The target is a DUF2240 family protein from a Candidatus Bathyarchaeota archaeon.

Target sequence: MTDISKFNDKELAFLRIICSSEHKHISQDVVREKLVEAEIIDPDEFKDLKKGLLYSGVIGIVYGNITLEKEEISDLLTI

Starting antibody Fv, with VH and VL each numbered sequentially: VH: QVQLQQSGDDLVKPGASVKLSCKASGYTFTEYNMDWIKQRPGQGLEWIGRIHPGWGLPYYNEIFKGKATLTVDISSSTAYIQLSSLSSEDSAVYFCARPIRKKGAMDYWGQGTSVTVSS VL: DIQMTQSPASLSASVGETVTITCRTSGDKKSKRAWYQQKQGKSPQLLVYNISTLADGVPSRFSGSGSVTQYTLKISSLQPEDFGNYYCQHSRLLSRTFGGGTKVEIK

Predicted starting complex, target first:
């Protein structure tokens, strides 16, 4: 069972940006820009943050767009 | 002109909750973080937390987790802080402040809201 | 969490004197640093950010300097309006920390 308490604050912010997108599908450049502009990460942190979520199977990448691969996370992050 | 207008002072009973507001004008509300700062009478400044209005992402000083809840209403460009289970230690002036993007320094501050907790 | 020490906690000085307030922190090169002035009953006002950049409208008698781990606010030729409280600030992405404050009083 997916447990969002295992995500750190930066990962939760990343996932919230995806879950707020119209189709749970958003350009990785846009995700990076939003995280940096919100002062959640420095620009050099994006690659490792994305890589961690990608390799754990939580997100995917299709033609430069990030997709949410575990739909249950969207419901767990809804406030 | 950038302005942060805070709600009026409040006198509250121990154990109650209070919700304070900070209305922003003169800039794009969703593009800047909003910080909240506590100052007890005769004491220094204590950072409570911040929220990003664009994504609703609050981050708290550890000592205020469970005490403070930060929210925003984008349609009214207003940030809120709710303080729960009030005690005398919560009697203070509460400021909202807007940091300069990527600089971490707050260039605009609200006028402060005084909360007094008394029996 | 960031360790911060602001010193002195208070000082007394005469108009025309030069004073220095120091902030020490465990932060790194990616952290941001600022100084604020707060007069009695008023909101804090930004004086210096990024260690040494003066905020708009701040008199040139204020200056900031130092390193990542120790930075100072210098007030040259104190004026009557400079008496009050001063706070350093450390900021890193998700968090901020204020120093304990320095009360600058007339001697």
């Amino acid at each position: 069972m997916t447990d969002i308490s295992k995500f750190n604050d930066k990962e939760l912010a990343f996932l919230r940006i995806i879950c707020s997108s119209e189709h749970k599908h958003i350009s990785q450049d846009v995700v990076r820009e939003k995280l940096v502009e919100a002062e959640i990460i420095d620009p050099d942190e994006f690659k490792d943050l994305k890589k961690g979520l990608l390799y754990s199977g939580v997100i995917g990448i299709v033609y430069g767009n990030i997709t949410l691969e575990k739909e249950e996370i969207s419901d767990l992050l809804t406030i | 002109q950038v302005q942060l207008q805070q709600s009026g002072d409040d006198l509250v009973k121990p154990g109650a909750s209070v919700k304070l507001s900070c209305k922003a004008s003169g800039y794009t509300f969703t593009e800047y973080n909003m910080d909240w700062i506590k100052q007890r009478p005769g004491q220094g400044l204590e950072w409570i937390g911040r929220i990003h209005p664009g994504w609703g992402l609050p981050y708290y000083n550890e000592i205020f987790k469970g005490k403070a809840t930060l929210t925003v209403d984008i349609s009214s460009s207003t940030a809120y802080i709710q303080l729960s289970s009030l005690s005398s230690e919560d009697s203070a002036v509460y400021f909202c402040a807007r940091p300069i993007r990527k600089k971490g320094a707050m260039d605009y501050w609200g006028q402060g809201t005084s909360v007094t907790v008394s029996s | 969490d960031i360790q911060m020490t602001q010193s002195p906690a208070s000082l007394s000085a005469s108009v025309g004197e030069t004073v220095t307030i120091t902030c020490r922190t465990s932060g790194d090169k990616k952290s941001k640093r600022a100084w604020y002035q707060q007069k009695q009953g008023k909101s804090p006002q930004l004086l210096v950010y990024n260690i040494s950049t003066l905020a708009d409208g701040v008199p040139s008698r204020f200056s900031g300097s130092g390193s990542v781990t120790q930075y100072t606010l210098k007030i040259s030729s104190l004026q009557p309006e400079d008496f009050g409280n001063y706070y350093c600030q450390h900021s890193r992405l998700l968090s901020r920390t204020f120093g304990g404050g320095t009360k600058v009083e007339i001697k």

Every structure and binding effect described here is predicted by computation, not measured.

We begin with VL L93W, in CDR-L3, and this candidate ranks worse than the starting design, our first incumbent. VL Leu93 rests against a target loop made of Glu39, Ile40, Ile41 and Asp42. With tryptophan there, the antibody cannot be placed reliably, perhaps because the broad indole ring does not fit against that loop.

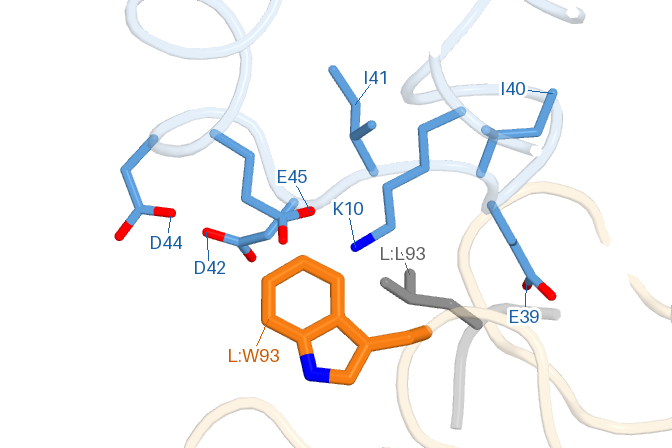
VL L93W beside target residues Glu39 to Asp42, with the old side chain gray, the new one orange and the target's residues blue. In every panel, a dashed line is a polar contact in that particular model; the discussion ignores those that don't recur across predictions.

Going small at the same position, VL L93G also ranks worse. Glycine removes the side chain that lay along the loop, and again no dependable binding arrangement emerges. The position seems to need some hydrophobic surface.

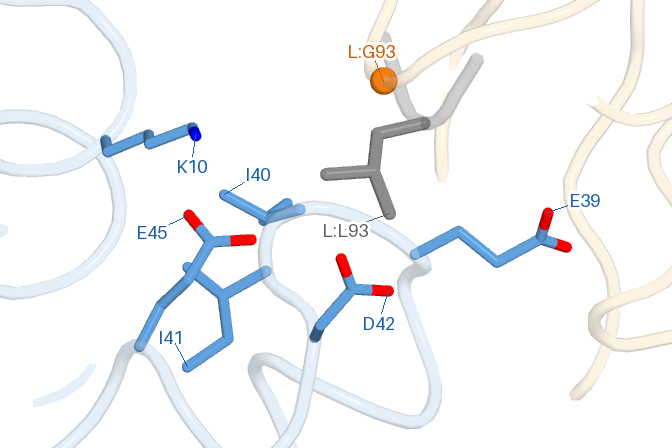
VL L93G laid onto the earlier design's pose, near target residues Glu39 to Asp42.

Next door, VL R92T leaves the ranking about where it is. VL Arg92 forms salt bridges with the target's Asp42 and Glu45, while threonine makes no lasting contact. Those charge pairs may be worth less than they look, as is common when water competes for them.

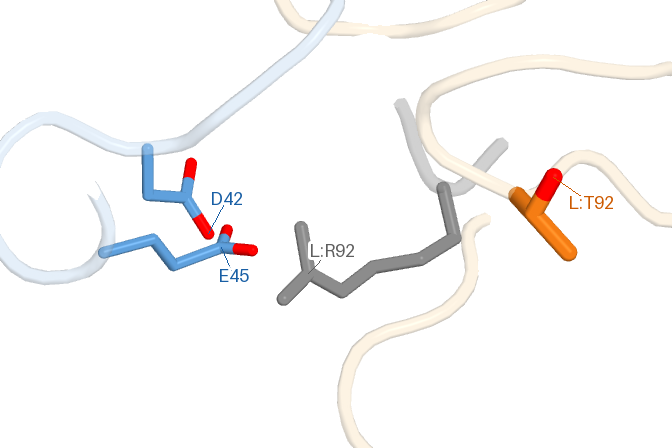
VL R92T with the target's Asp42 and Glu45.

With VH G104D, in CDR-H3, the modelled interaction gets far weaker. VH Gly104 only grazes the target's Glu39, and the aspartate candidate has no trustworthy pose. A likely reason is repulsion, since the edit brings one carboxylate close to another.

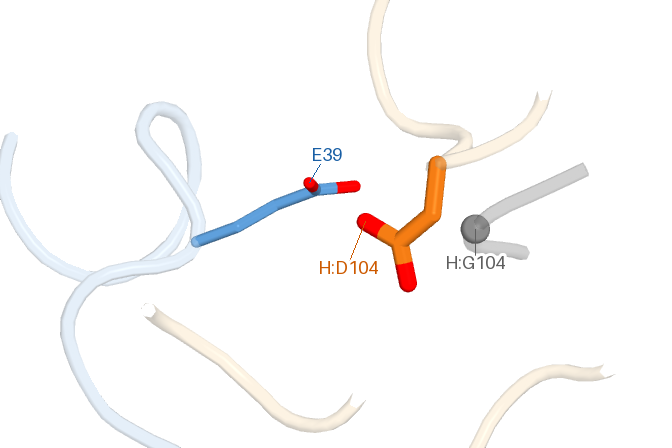
VH G104D with the target's Glu39.

The candidate carrying VL R92N is predicted to bind about as well as the incumbent. Asparagine, like threonine, gives up the salt bridges to the target's Asp42 and Glu45 and puts nothing steady in their place. The positive charge here again appears dispensable.

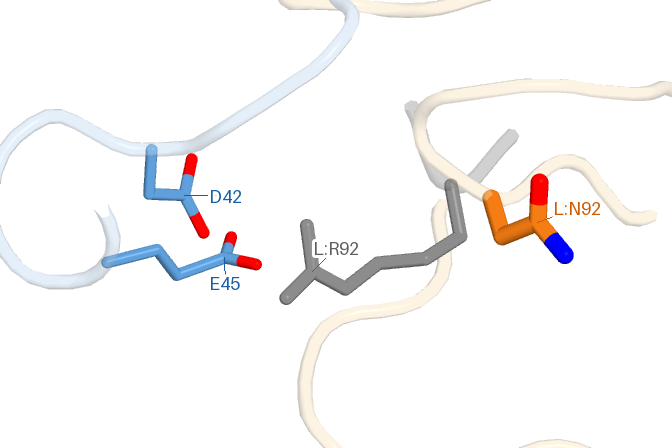
VL R92N with the target's Asp42 and Glu45.

In CDR-H1, VH N33R ranks worse. VH Asn33 hydrogen-bonds to the backbone of the target's Ala38, at the end of a helix, and with arginine the complex becomes uncertain. The target's Glu37 and Glu39 might seem to invite a positive charge, but arginine is probably too long for a spot that suits a short polar group.

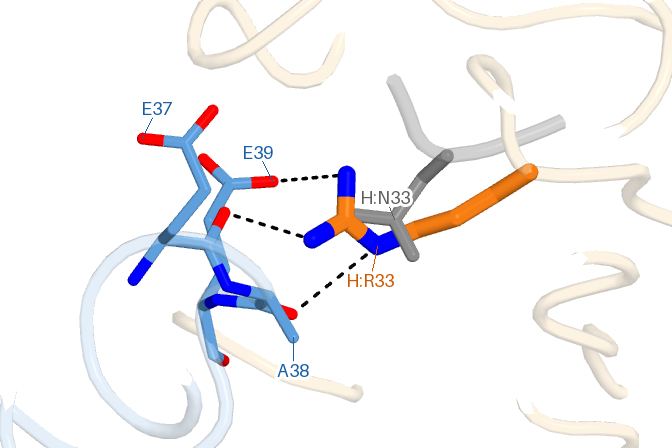
VH N33R with the target's Glu37, Ala38 and Glu39.

Moving to CDR-H2, VH W55Y makes little difference to the ranking. VH Trp55 leans on the target's Ile17 and Lys34, whereas tyrosine leans on Ala38. One aromatic ring seems to replace the other by trading contacts.

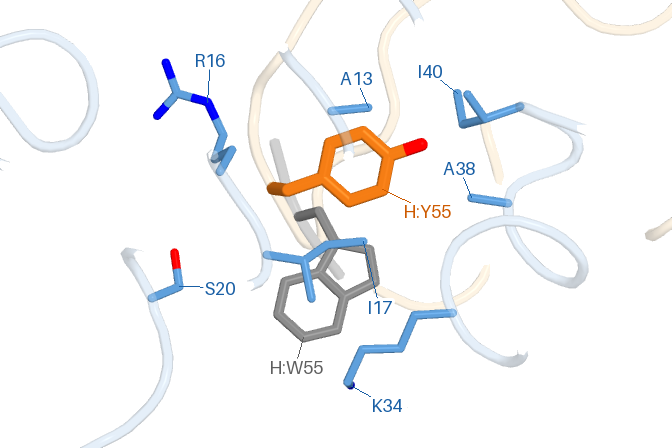
VH W55Y with the target's Ile17, Lys34 and Ala38.

Back in CDR-L3, VL L93M is predicted to bind worse. Leucine's fit against the target's Glu39 to Asp42 gives way to an unresolved pose. Methionine is hydrophobic and similar in size, so shape may matter too: it is unbranched and more flexible.

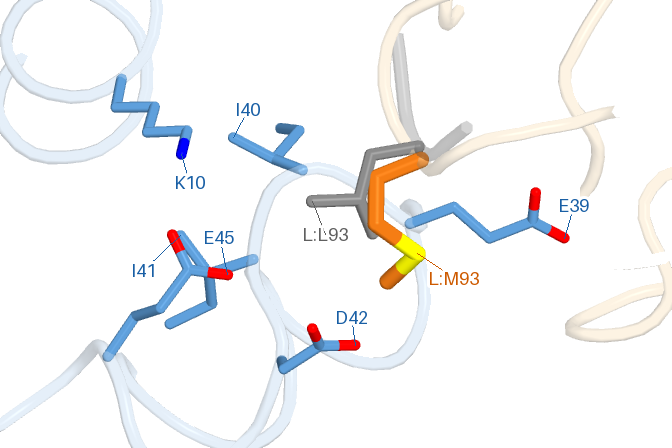
VL L93M with target residues Glu39 to Asp42.

For VH G104Q, the modelled interaction is essentially unchanged. Glutamine, like glycine, just brushes the target's Glu39. Since a larger, neutral side chain is accommodated, aspartate's penalty looks more like a matter of charge than of room.

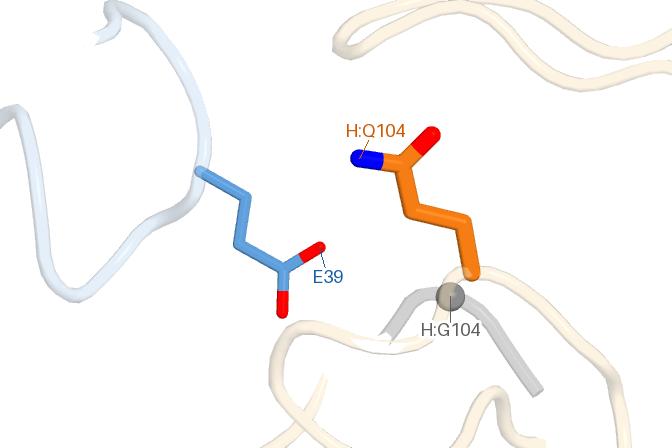
VH G104Q with the target's Glu39.

VL R96N, in CDR-L3, ranks level with the incumbent. Neither arginine nor asparagine holds a steady contact with the target. Elsewhere, VH Tyr59 settles against the target's Ile40 while VH Arg50 loses its hydrogen bond to the target's Ala38 backbone, changes that may offset each other. We still have the starting design.

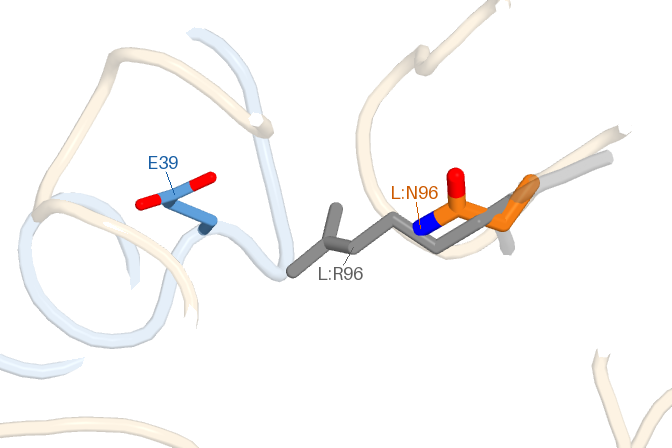
VL R96N with the target's Glu39.

Now VH G56L, in CDR-H2, which ranks better and becomes the incumbent. VH Gly56 hardly reaches the target's Arg16, but leucine packs against the target's Ile40, a natural hydrophobic partner.

Contacts shift farther away as well. The VH Lys102 backbone exchanges its hydrogen bond with the target's Glu39 for one with the Glu37 backbone. That glutamate at 39 now takes a hydrogen bond from the VH Gly104 backbone and a salt bridge from VL Arg96. The gain may therefore reflect a reseating of the antibody as much as the new leucine contact.

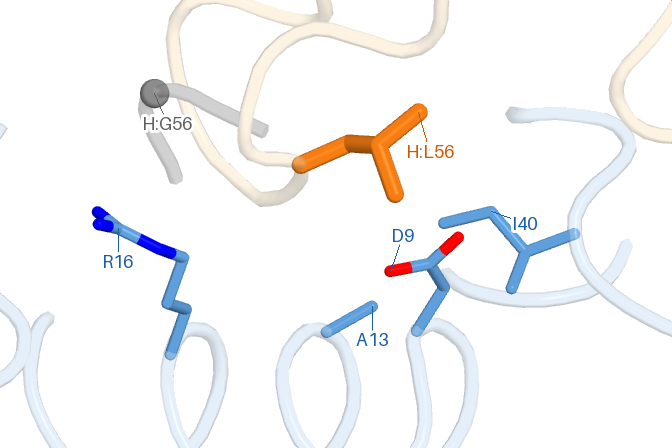
VH G56L, with the old binder laid onto the new pose, near the target's Arg16 and Ile40.

On that background, VH G54F ranks worse. VH Gly54 lies at the fringe of the target's Arg16, and phenylalanine reaches the target's Ser20. The added contact does not explain the decline. Possibly this CDR-H2 turn needs glycine's backbone freedom, and a small polar serine offers a ring little in return.

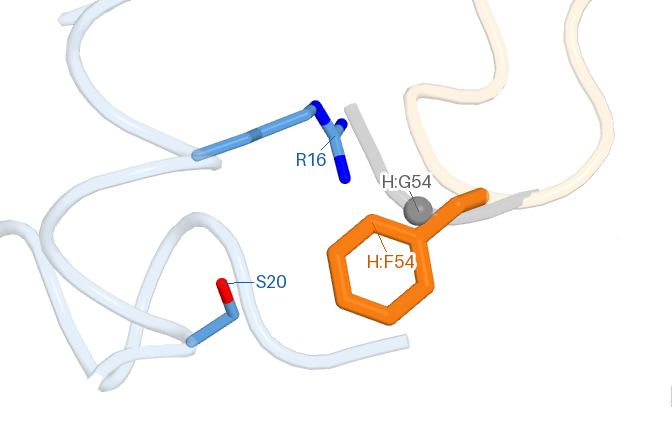
VH G54F with the target's Arg16 and Ser20.

With VH W55L, the modelled interaction gets stronger, and we carry this edit forward alongside VH G56L. Tryptophan lay against the target's Ile17 and Lys34. Leucine keeps Ile17, adds Ile40 and makes a hydrogen bond through its backbone to the target's Arg16. Its neighbors gain too: VH Leu56 meets the target's Ile79, and VH Leu57 meets the target's Asp9. A compact aliphatic side chain plausibly lets the loop nestle closer than an aromatic one does, although tyrosine was tried on the earlier background.

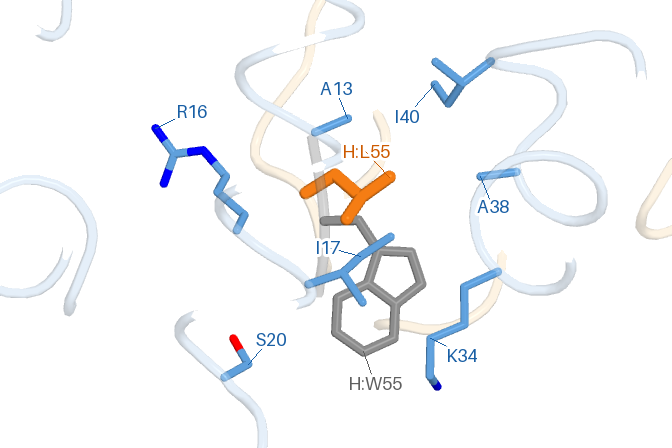
VH W55L with the target's Arg16, Ile17, Lys34 and Ile40.

In CDR-H3, VH K102G is predicted to bind better, so it joins the two leucines in the incumbent. VH Lys102 packs against the target's Val36 and Glu37 and shares a backbone-to-backbone hydrogen bond with Glu37. Glycine keeps only that bond, and VH Arg101 also loses its salt bridge to the target's Glu37. These losses cannot account for the improvement. Perhaps glycine lets the loop form the backbone bond with less strain.

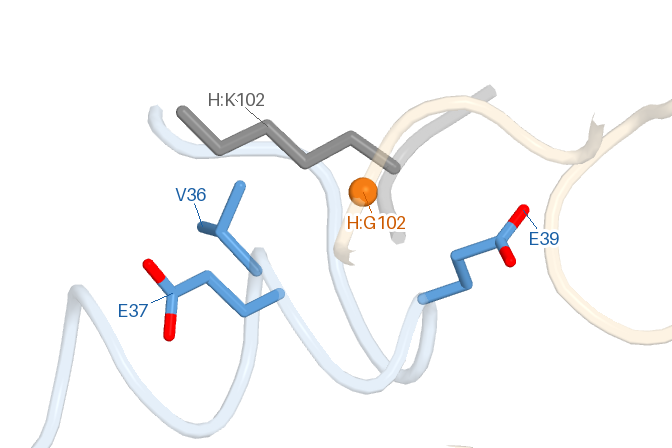
VH K102G with the target's Val36, Glu37 and Glu39.

The candidate with VL L93V ranks about the same as this incumbent. By now VL Leu93 packs only against the target's Ile41, whereas valine touches the stretch from Glu39 to Asp42. VL Lys30 also gains packing on the target's Asp42, and VL Leu94 a backbone-to-backbone hydrogen bond with the target's Glu39. More contacts bring no advantage, and leucine stays. Valine's tolerance fits a preference for compact, branched side chains, though the other replacements were tested on the starting design.

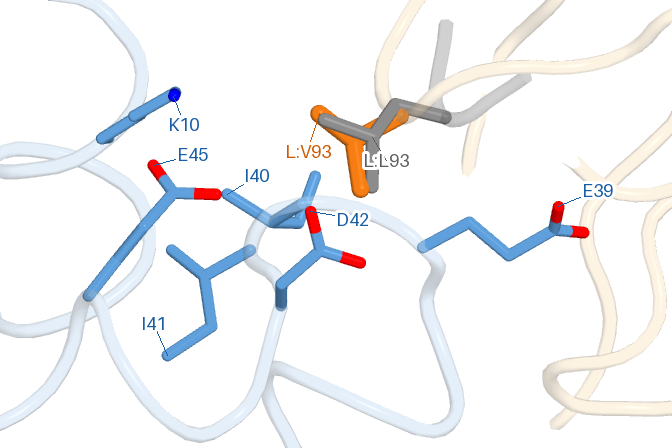
VL L93V with target residues Glu39 to Asp42.

Predicted binding holds steady with VL R92I. The arginine's remaining salt bridge, to the target's Asp42, disappears, and isoleucine finds no stable partner, while VL Leu93 picks up the target's Ile40. Position 92 appears to accept hydrophobic as well as polar replacements.

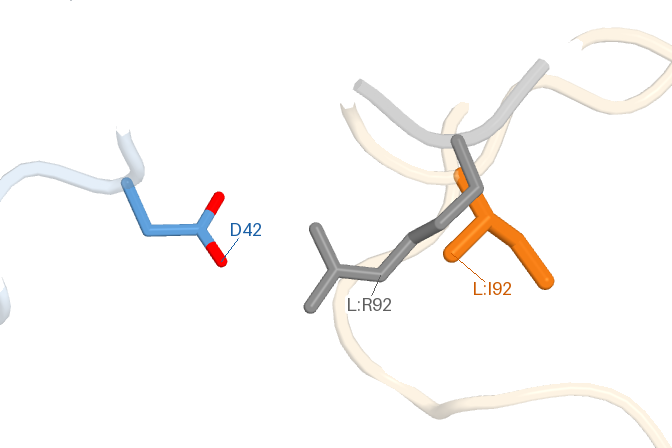
VL R92I with the target's Asp42.

VH L56Y ranks neither better nor worse to any clear degree. In the incumbent, VH Leu56 only skims the target's Arg16. Tyrosine hydrogen-bonds to that arginine through its backbone and packs against the target's Ile79. Either sizable side chain seems to serve here, and leucine is retained.

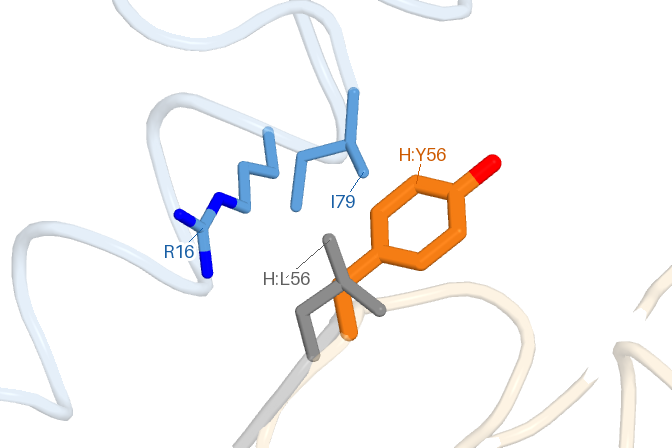
VH L56Y with the target's Arg16 and Ile79.

The best design overall thus carries VH W55L, G56L and K102G. It ranks far better than the start, with moderate confidence in its predicted interface.

Final sequence: VH: QVQLQQSGDDLVKPGASVKLSCKASGYTFTEYNMDWIKQRPGQGLEWIGRIHPGLLLPYYNEIFKGKATLTVDISSSTAYIQLSSLSSEDSAVYFCARPIRGKGAMDYWGQGTSVTVSS VL: DIQMTQSPASLSASVGETVTITCRTSGDKKSKRAWYQQKQGKSPQLLVYNISTLADGVPSRFSGSGSVTQYTLKISSLQPEDFGNYYCQHSRLLSRTFGGGTKVEIK

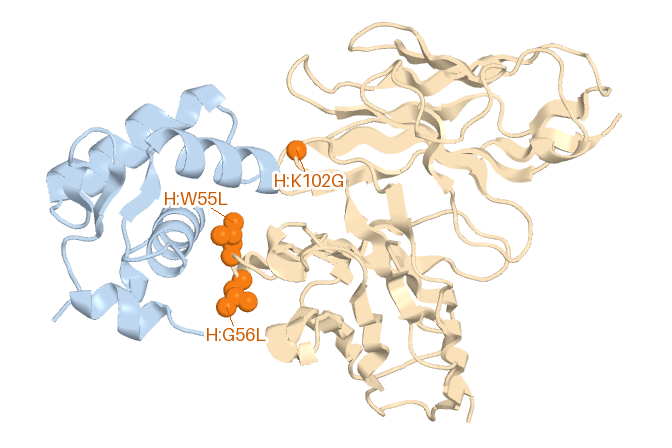
The whole final complex, with the target pale blue, the binder pale orange and the side chains that differ from the start as orange spheres.

So what does this target want from a binder? The predictions favor aliphatic packing from CDR-H2. VH Leu55 covers the target's Ala13, Ile17 and Ile40 and offers its backbone to Arg16, while VH Leu57 lies against the target's Asp9 and Ile40. Beside them, VH 56 does well with leucine or tyrosine, and VH 54 is better left as glycine than given phenylalanine.

Along the target's Glu37 to Glu39, the predictions favor close hydrogen bonds involving backbone atoms. Short, polar VH Asn33 bonds to the Ala38 backbone, with VH His52 packed alongside, and the backbones of VH Gly102 and Gly104 engage Glu37 and Glu39. Avoid arginine at VH 33 and, above all, aspartate at VH 104.

Against the target's Ile41 loop, they favor leucine or valine at VL 93, and disfavor tryptophan, methionine and glycine. VL Lys30, Arg92 and Arg96 pair with the target's nearby acidic residues, but Arg92 is readily replaced, Arg96 was changed only before its salt bridge formed, and Lys30 is untested. In these models, a good local fit appears to matter more than an extra charge pair.